Nanobody design against a thioesterase family protein from Aquidulcibacter sp.

The target, an Aquidulcibacter thioesterase family protein: MDILMRTAGPTPHEFAITALAEDIDFMGHVNNARYLNWIQAAVLDHWQVIAPAAEHAATRWIALRHDIRYLKPAYLGQKLTVAVQLLEVKGPRANYRSTVKRGAELISTIDSMWCALNASNLKPRRMSKALVKHLLSL

The starting nanobody (VHH): QVQLVESGGGLVQAGGSLRLSCVVSGSISDINIMGWYRQAPGKQRELVAAISSIGDALYVDSVKGRFTISKDNAKKTVYLQMNSLKPEDTADYFCNLKDVSDDDPEVWGQGTQVTVSS

The site centers on target strand residues Arg60 to His66, where Ile62, Ala63 and Leu64 offer nonpolar surface to the binder's CDR1 and CDR2. Nearby, a target loop carrying Leu122, Lys123 and Pro124 meets the framework and CDR3. Numbering is sequential along each chain and follows no antibody scheme. All structures and binding outcomes here are computed predictions, not measurements. Each variant is made from, and compared with, the best design so far, called the template.

The first variant has glutamate in place of Asp99, a CDR3 residue with no lasting target contact. It ranks better and becomes the template. Glu99 makes no lasting contact either, so the contacts do not explain the gain.

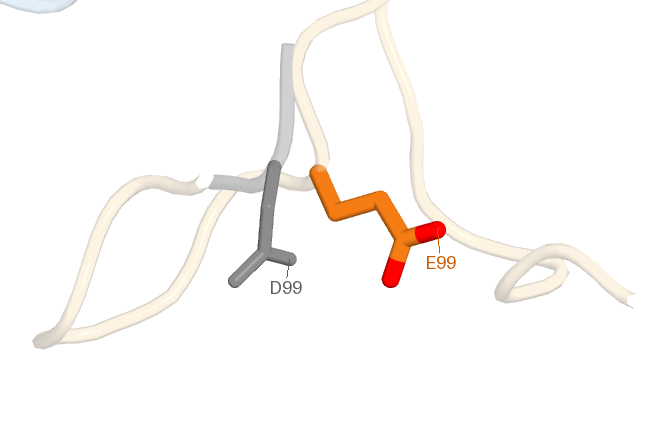
Glutamate in place of Asp99, with old side chains gray, new ones orange and target residues blue in close-ups, though here no target residue is near enough to draw. Throughout, dashed lines are the polar contacts of just the one model drawn; the text follows the consensus of the predictions, so the two can differ.

In CDR1, threonine goes in place of Ile31, which rests against target Leu64 and Arg65. The variant ranks about the same and is set aside. Thr31 only grazes target Leu64 and Met113, and binder Ile33 loses its contact with that leucine, suggesting that this packing is dispensable.

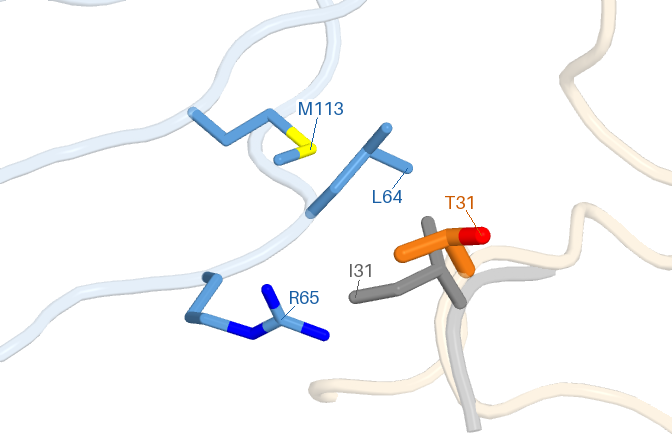
Threonine in place of Ile31, with target Leu64, Arg65 and Met113.

Next comes tyrosine in place of binder Asn32, which brushes target Leu64. Computed binding holds level, and the template stays. The ring also just brushes that leucine, so its bulk apparently finds no useful surface.

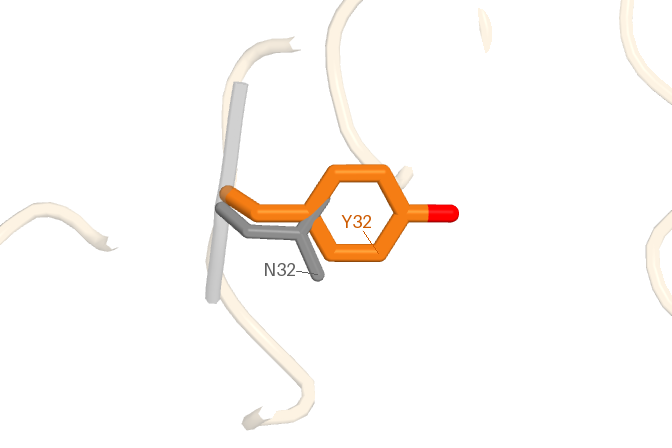
Tyrosine in place of Asn32, with no target residue near enough to draw.

Aspartate is then tried in place of the same Asn32, at the fringe of target Leu64. It scores about even with the template and is not kept. Asp32 has no persistent contact, and binder Lys64 is no longer close to the like-charged target Arg60, with no evident benefit.

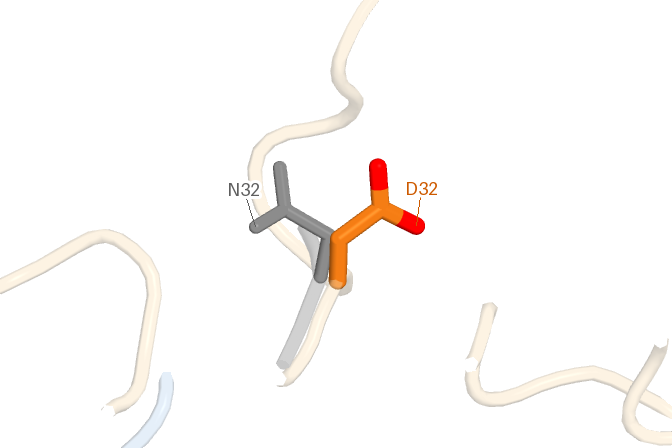
Aspartate in place of Asn32, with no target residue in drawing range.

One variant combines glutamate in place of CDR2 Leu58 with asparagine in place of CDR3 Asp104. The leucine lies against target Arg60, Ile62 and Leu122, while the aspartate skims target Pro124. The pair ranks worse. Glu58 and binder Asp61 both form salt bridges with target Arg60, but position 58 loses Ile62, and Asn104 still only skims the proline. The salt bridges may not repay the lost nonpolar packing, though neither mutation is tested alone.

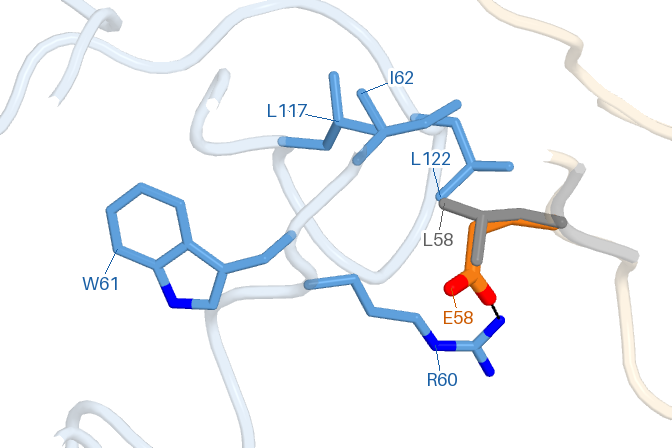
Glutamate in place of Leu58, with target Arg60, Ile62 and Leu122.

Arginine goes in place of CDR2 Asp56, which sits against target Ile62 and Ala63 and hydrogen bonds to the Ala63 backbone. Computed binding goes down sharply, and no reliable bound arrangement emerges. A long, positive side chain probably cannot fit where the short acid meets the strand, and the site's arginines may repel it.

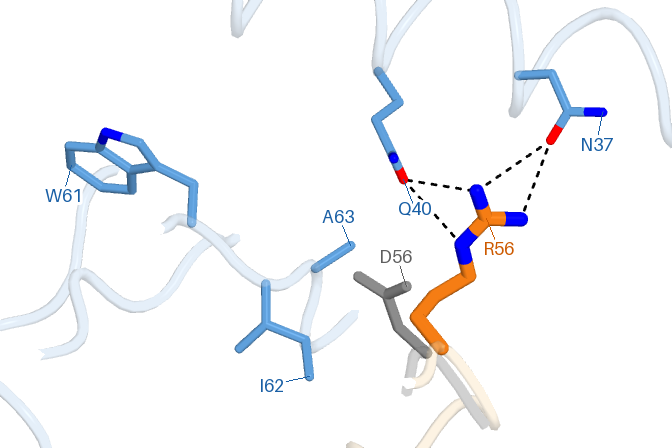
Arginine in place of Asp56, with target Gln40, Trp61, Ile62 and Ala63.

Also in CDR2, phenylalanine is put in place of Ile51, which has only glancing contact with target Ile62. This variant scores far below the template. Phe51 touches Ile62 just as lightly, and binder Ile31 gains contact with target Met113, so the contacts do not account for the drop. The ring may disturb the nanobody's own packing beneath CDR2.

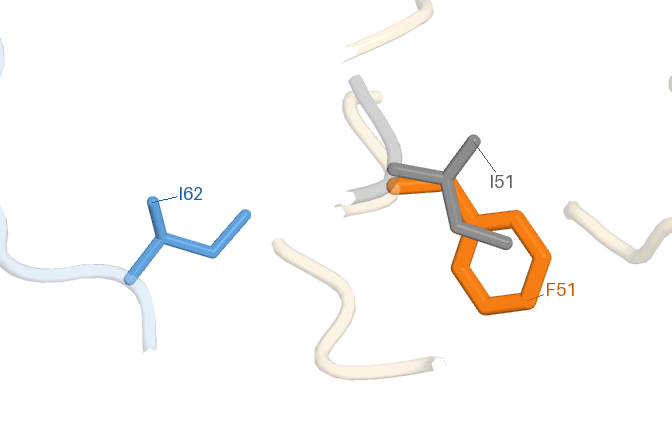
Phenylalanine in place of Ile51, with target Ile62.

The neighboring mutation is alanine in place of Ser52, which lies against target Ile62 and hydrogen bonds to the backbone of target Ala63. It ranks far worse, and the binder cannot be placed with confidence. Since alanine lacks only the hydroxyl, that hydrogen bond is likely an anchor.

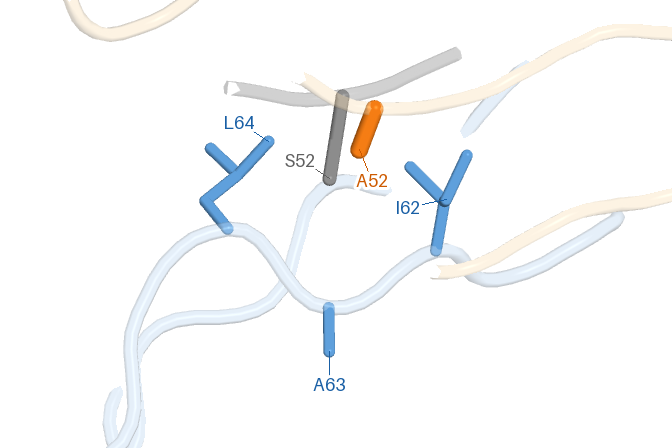
Alanine in place of Ser52, with target Ile62, Ala63 and Leu64.

Two CDR3 mutations come together: isoleucine in place of Lys98, which leans on target Lys123 and Pro124, and glutamate in place of Asp104, which just reaches that proline. Computed binding goes up, and both enter the template. Ile98 keeps the lysine's contacts, while Glu104 settles against target Pro92 and Pro124 and forms a salt bridge with target Arg126. Binder Tyr37 and Ala50 also gain contacts with the target loop. Removing a positive charge beside Lys123 and lengthening the acid could both help, but this variant cannot separate them.

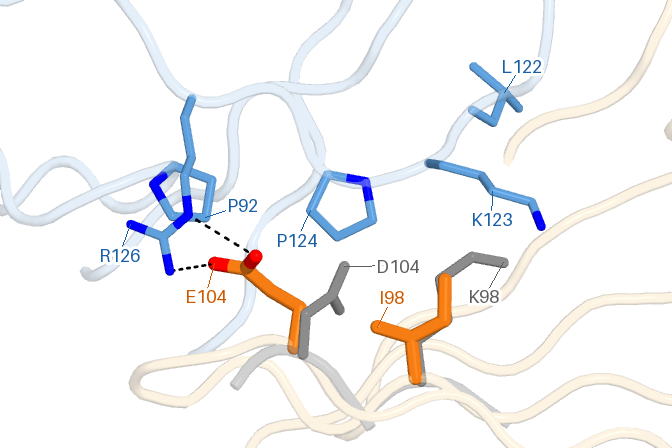
Isoleucine in place of Lys98 and glutamate in place of Asp104, with target Pro92, Lys123, Pro124 and Arg126.

Valine goes in place of CDR2 Ile54, which covers target Ala63, Leu64 and Arg65. The ranking is essentially unchanged, and isoleucine stays. Valine loses Arg65, but binder Ile31 picks it up and binder Asp102 pairs with target Arg93, which may compensate.

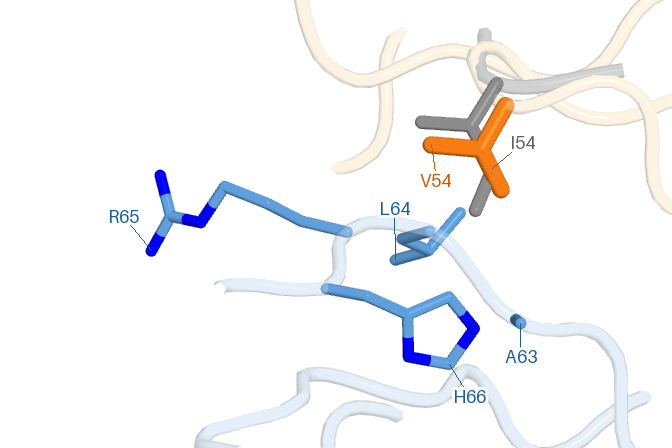
Valine in place of Ile54, with target Ala63, Leu64, Arg65 and His66.

Aspartate in place of binder Asn32 is tried on the current template, where the asparagine still brushes target Leu64. This time the variant ranks better and is carried forward. Asp32 has no stable contact itself, but others shift: binder Ile31 trades target Leu64 for Arg93, and binder Ser52 gains that leucine. Negative charge may suit this basic site, but given the earlier neutral result, the benefit seems to depend on the altered CDR3.

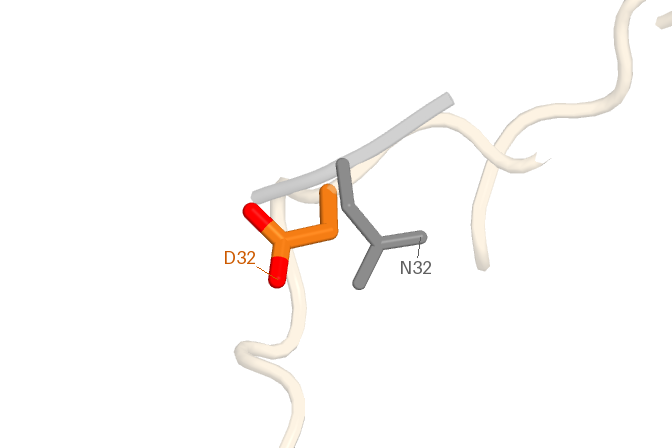
Aspartate in place of Asn32, with no target residue close enough to show.

Tyrosine is put in place of CDR1 Asp30, which lightly touches target Leu64. The variant scores below the template. Tyr30 only grazes target Arg65, while target Arg93 exchanges its contact with binder Ile31 for a salt bridge with binder Asp32. The likely cost is giving up an acid near a basic surface for a ring that buries little.

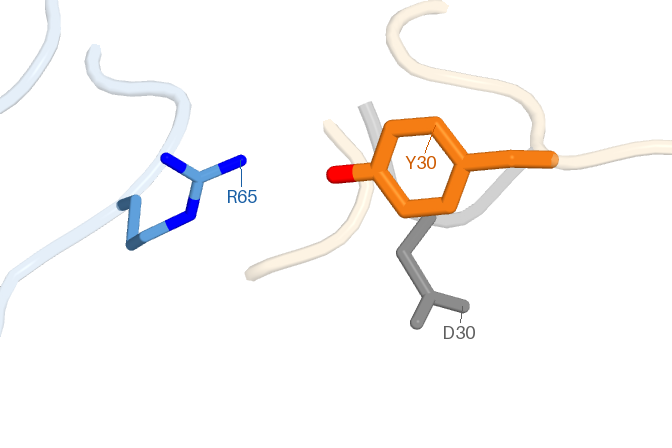
Tyrosine in place of Asp30, with target Arg65 and the old binder laid onto the new pose.

Lysine returns in place of binder Ile98, which rests on target Pro124. Computed binding goes down steeply. Lys98 lies against target Lys123 instead of the proline, bringing like charges together. Because Glu104 is still present, this isolates position 98 and suggests that an uncharged, nonpolar side chain there matters greatly in this template.

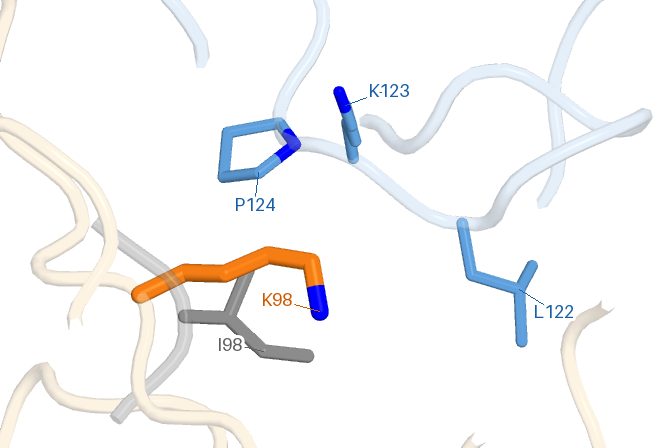
Lysine in place of Ile98, with target Leu122, Lys123 and Pro124.

A CDR2 variant has valine in place of Ser52 and methionine in place of Ser53. The serines hydrogen bond to the backbone of target Ala63 and Leu64 respectively, and Ser52 also contacts target Ile62 and Leu64. The variant ranks far worse and yields no trustworthy pose. Losing the Ser52 hydroxyl could be enough, as with alanine, so the methionine's share is unknown.

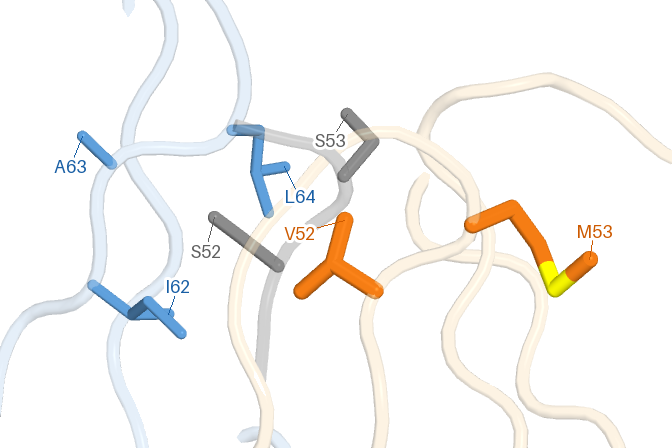
Valine in place of Ser52 and methionine in place of Ser53, with target Ile62, Ala63 and Leu64.

Tryptophan goes in place of binder Ile31, now lying against target Arg93 and Met113. It scores on a par with the template and is not adopted. Trp31 finds no lasting contact, but salt bridges from binder Asp32 to target Arg93 and from binder Glu104 to target Lys123 may offset that. As with threonine, the position appears tolerant.

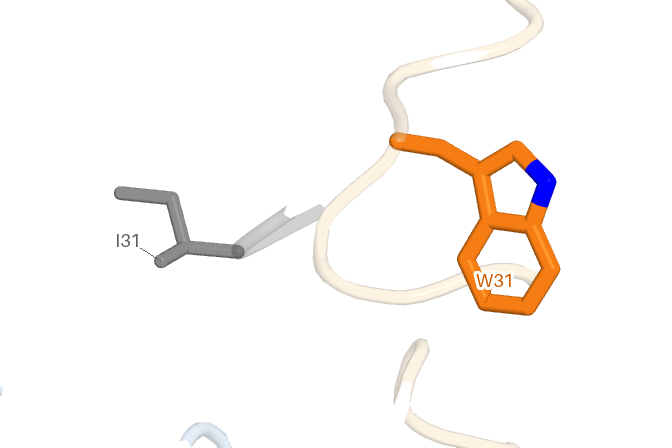
Tryptophan in place of Ile31, with the old binder laid onto the new pose and no target residue near enough to draw.

Alanine is tried in place of binder Ser53, which hydrogen bonds to the backbone of target Leu64. Computed binding hardly moves, and serine is retained. Ala53 loses the bond and makes no steady contact, so this hydroxyl seems far less important than that of Ser52.

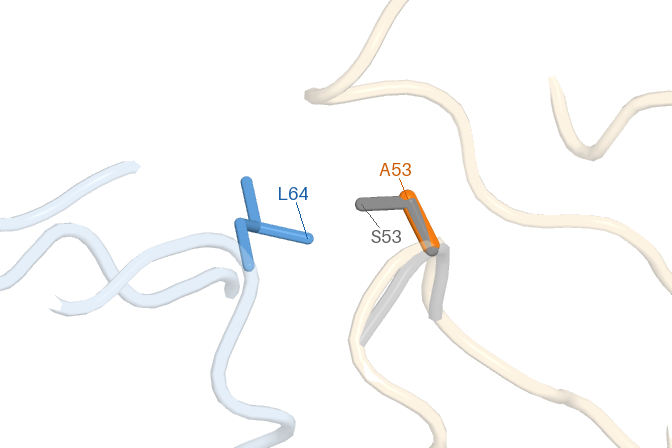
Alanine in place of Ser53, with target Leu64.

Aspartate returns in place of binder Glu99, which now skims target Pro124. The variant ranks about the same, so glutamate stays. Asp99 skims the proline too, suggesting that glutamate's early advantage depends on the surrounding sequence.

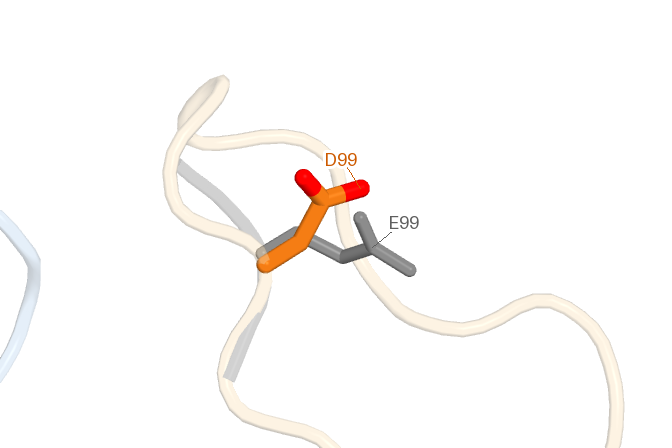
Aspartate in place of Glu99, with no target residue in drawing range.

Another variant pairs threonine in place of CDR1 Ile33 with proline in place of CDR2 Leu58. The isoleucine presses on target Ile62, Leu64 and Cys115, and the leucine on target Arg60, Ile62 and Leu117. It scores far below the template, with no dependable model of the complex. Both mutations probably strip nonpolar cover from around target Ile62, and proline may also distort the binder's backbone, but their effects cannot be separated.

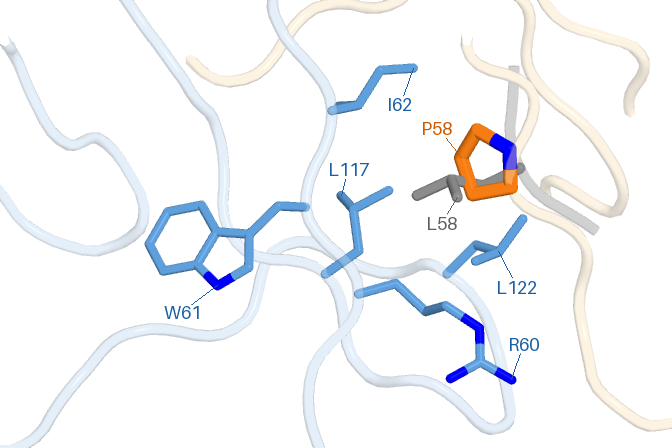
Proline in place of Leu58, with target Arg60, Ile62, Leu117 and Leu122.

The best design overall carries Asp32, Ile98, Glu99 and Glu104. It ranks far better than the start, and its interface is predicted with confidence.

Its sequence: QVQLVESGGGLVQAGGSLRLSCVVSGSISDIDIMGWYRQAPGKQRELVAAISSIGDALYVDSVKGRFTISKDNAKKTVYLQMNSLKPEDTADYFCNLIEVSDDEPEVWGQGTQVTVSS

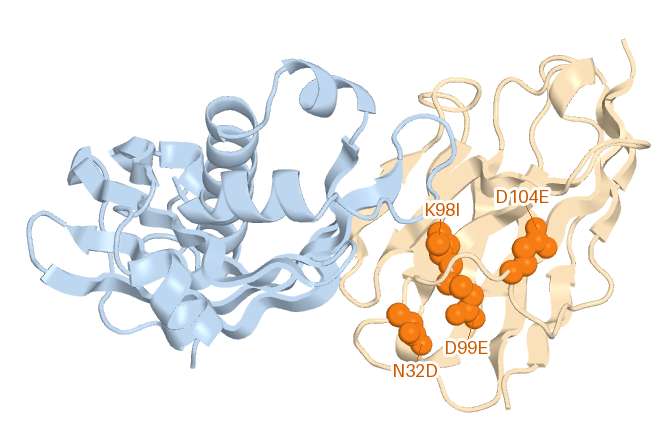
The whole final complex, with the target pale blue, the binder pale orange and side chains that differ from the start as orange spheres.

The predictions favor a binder that meets the backbone of target Ala63 with short, hydrogen-bonding side chains, Ser52 and Asp56. They also favor nonpolar Ile33 and Leu58 around target Ile62, although that evidence comes only from paired mutations. In CDR3 they prefer isoleucine to lysine at 98, against target Pro124. Glu104 can reach target Arg126, but its separate contribution is untested. Acids at binder positions 30 and 32 appear to suit this basic site, the latter only with the altered CDR3, while positions 31, 53 and 54 tolerate the single mutations tried and 99 accepts either acid in the best design. The predictions argue against removing the Ser52 hydroxyl, placing positive charge at binder positions 56 or 98, putting aromatic rings at 30 or 51, and thinning the nonpolar packing around target Ile62.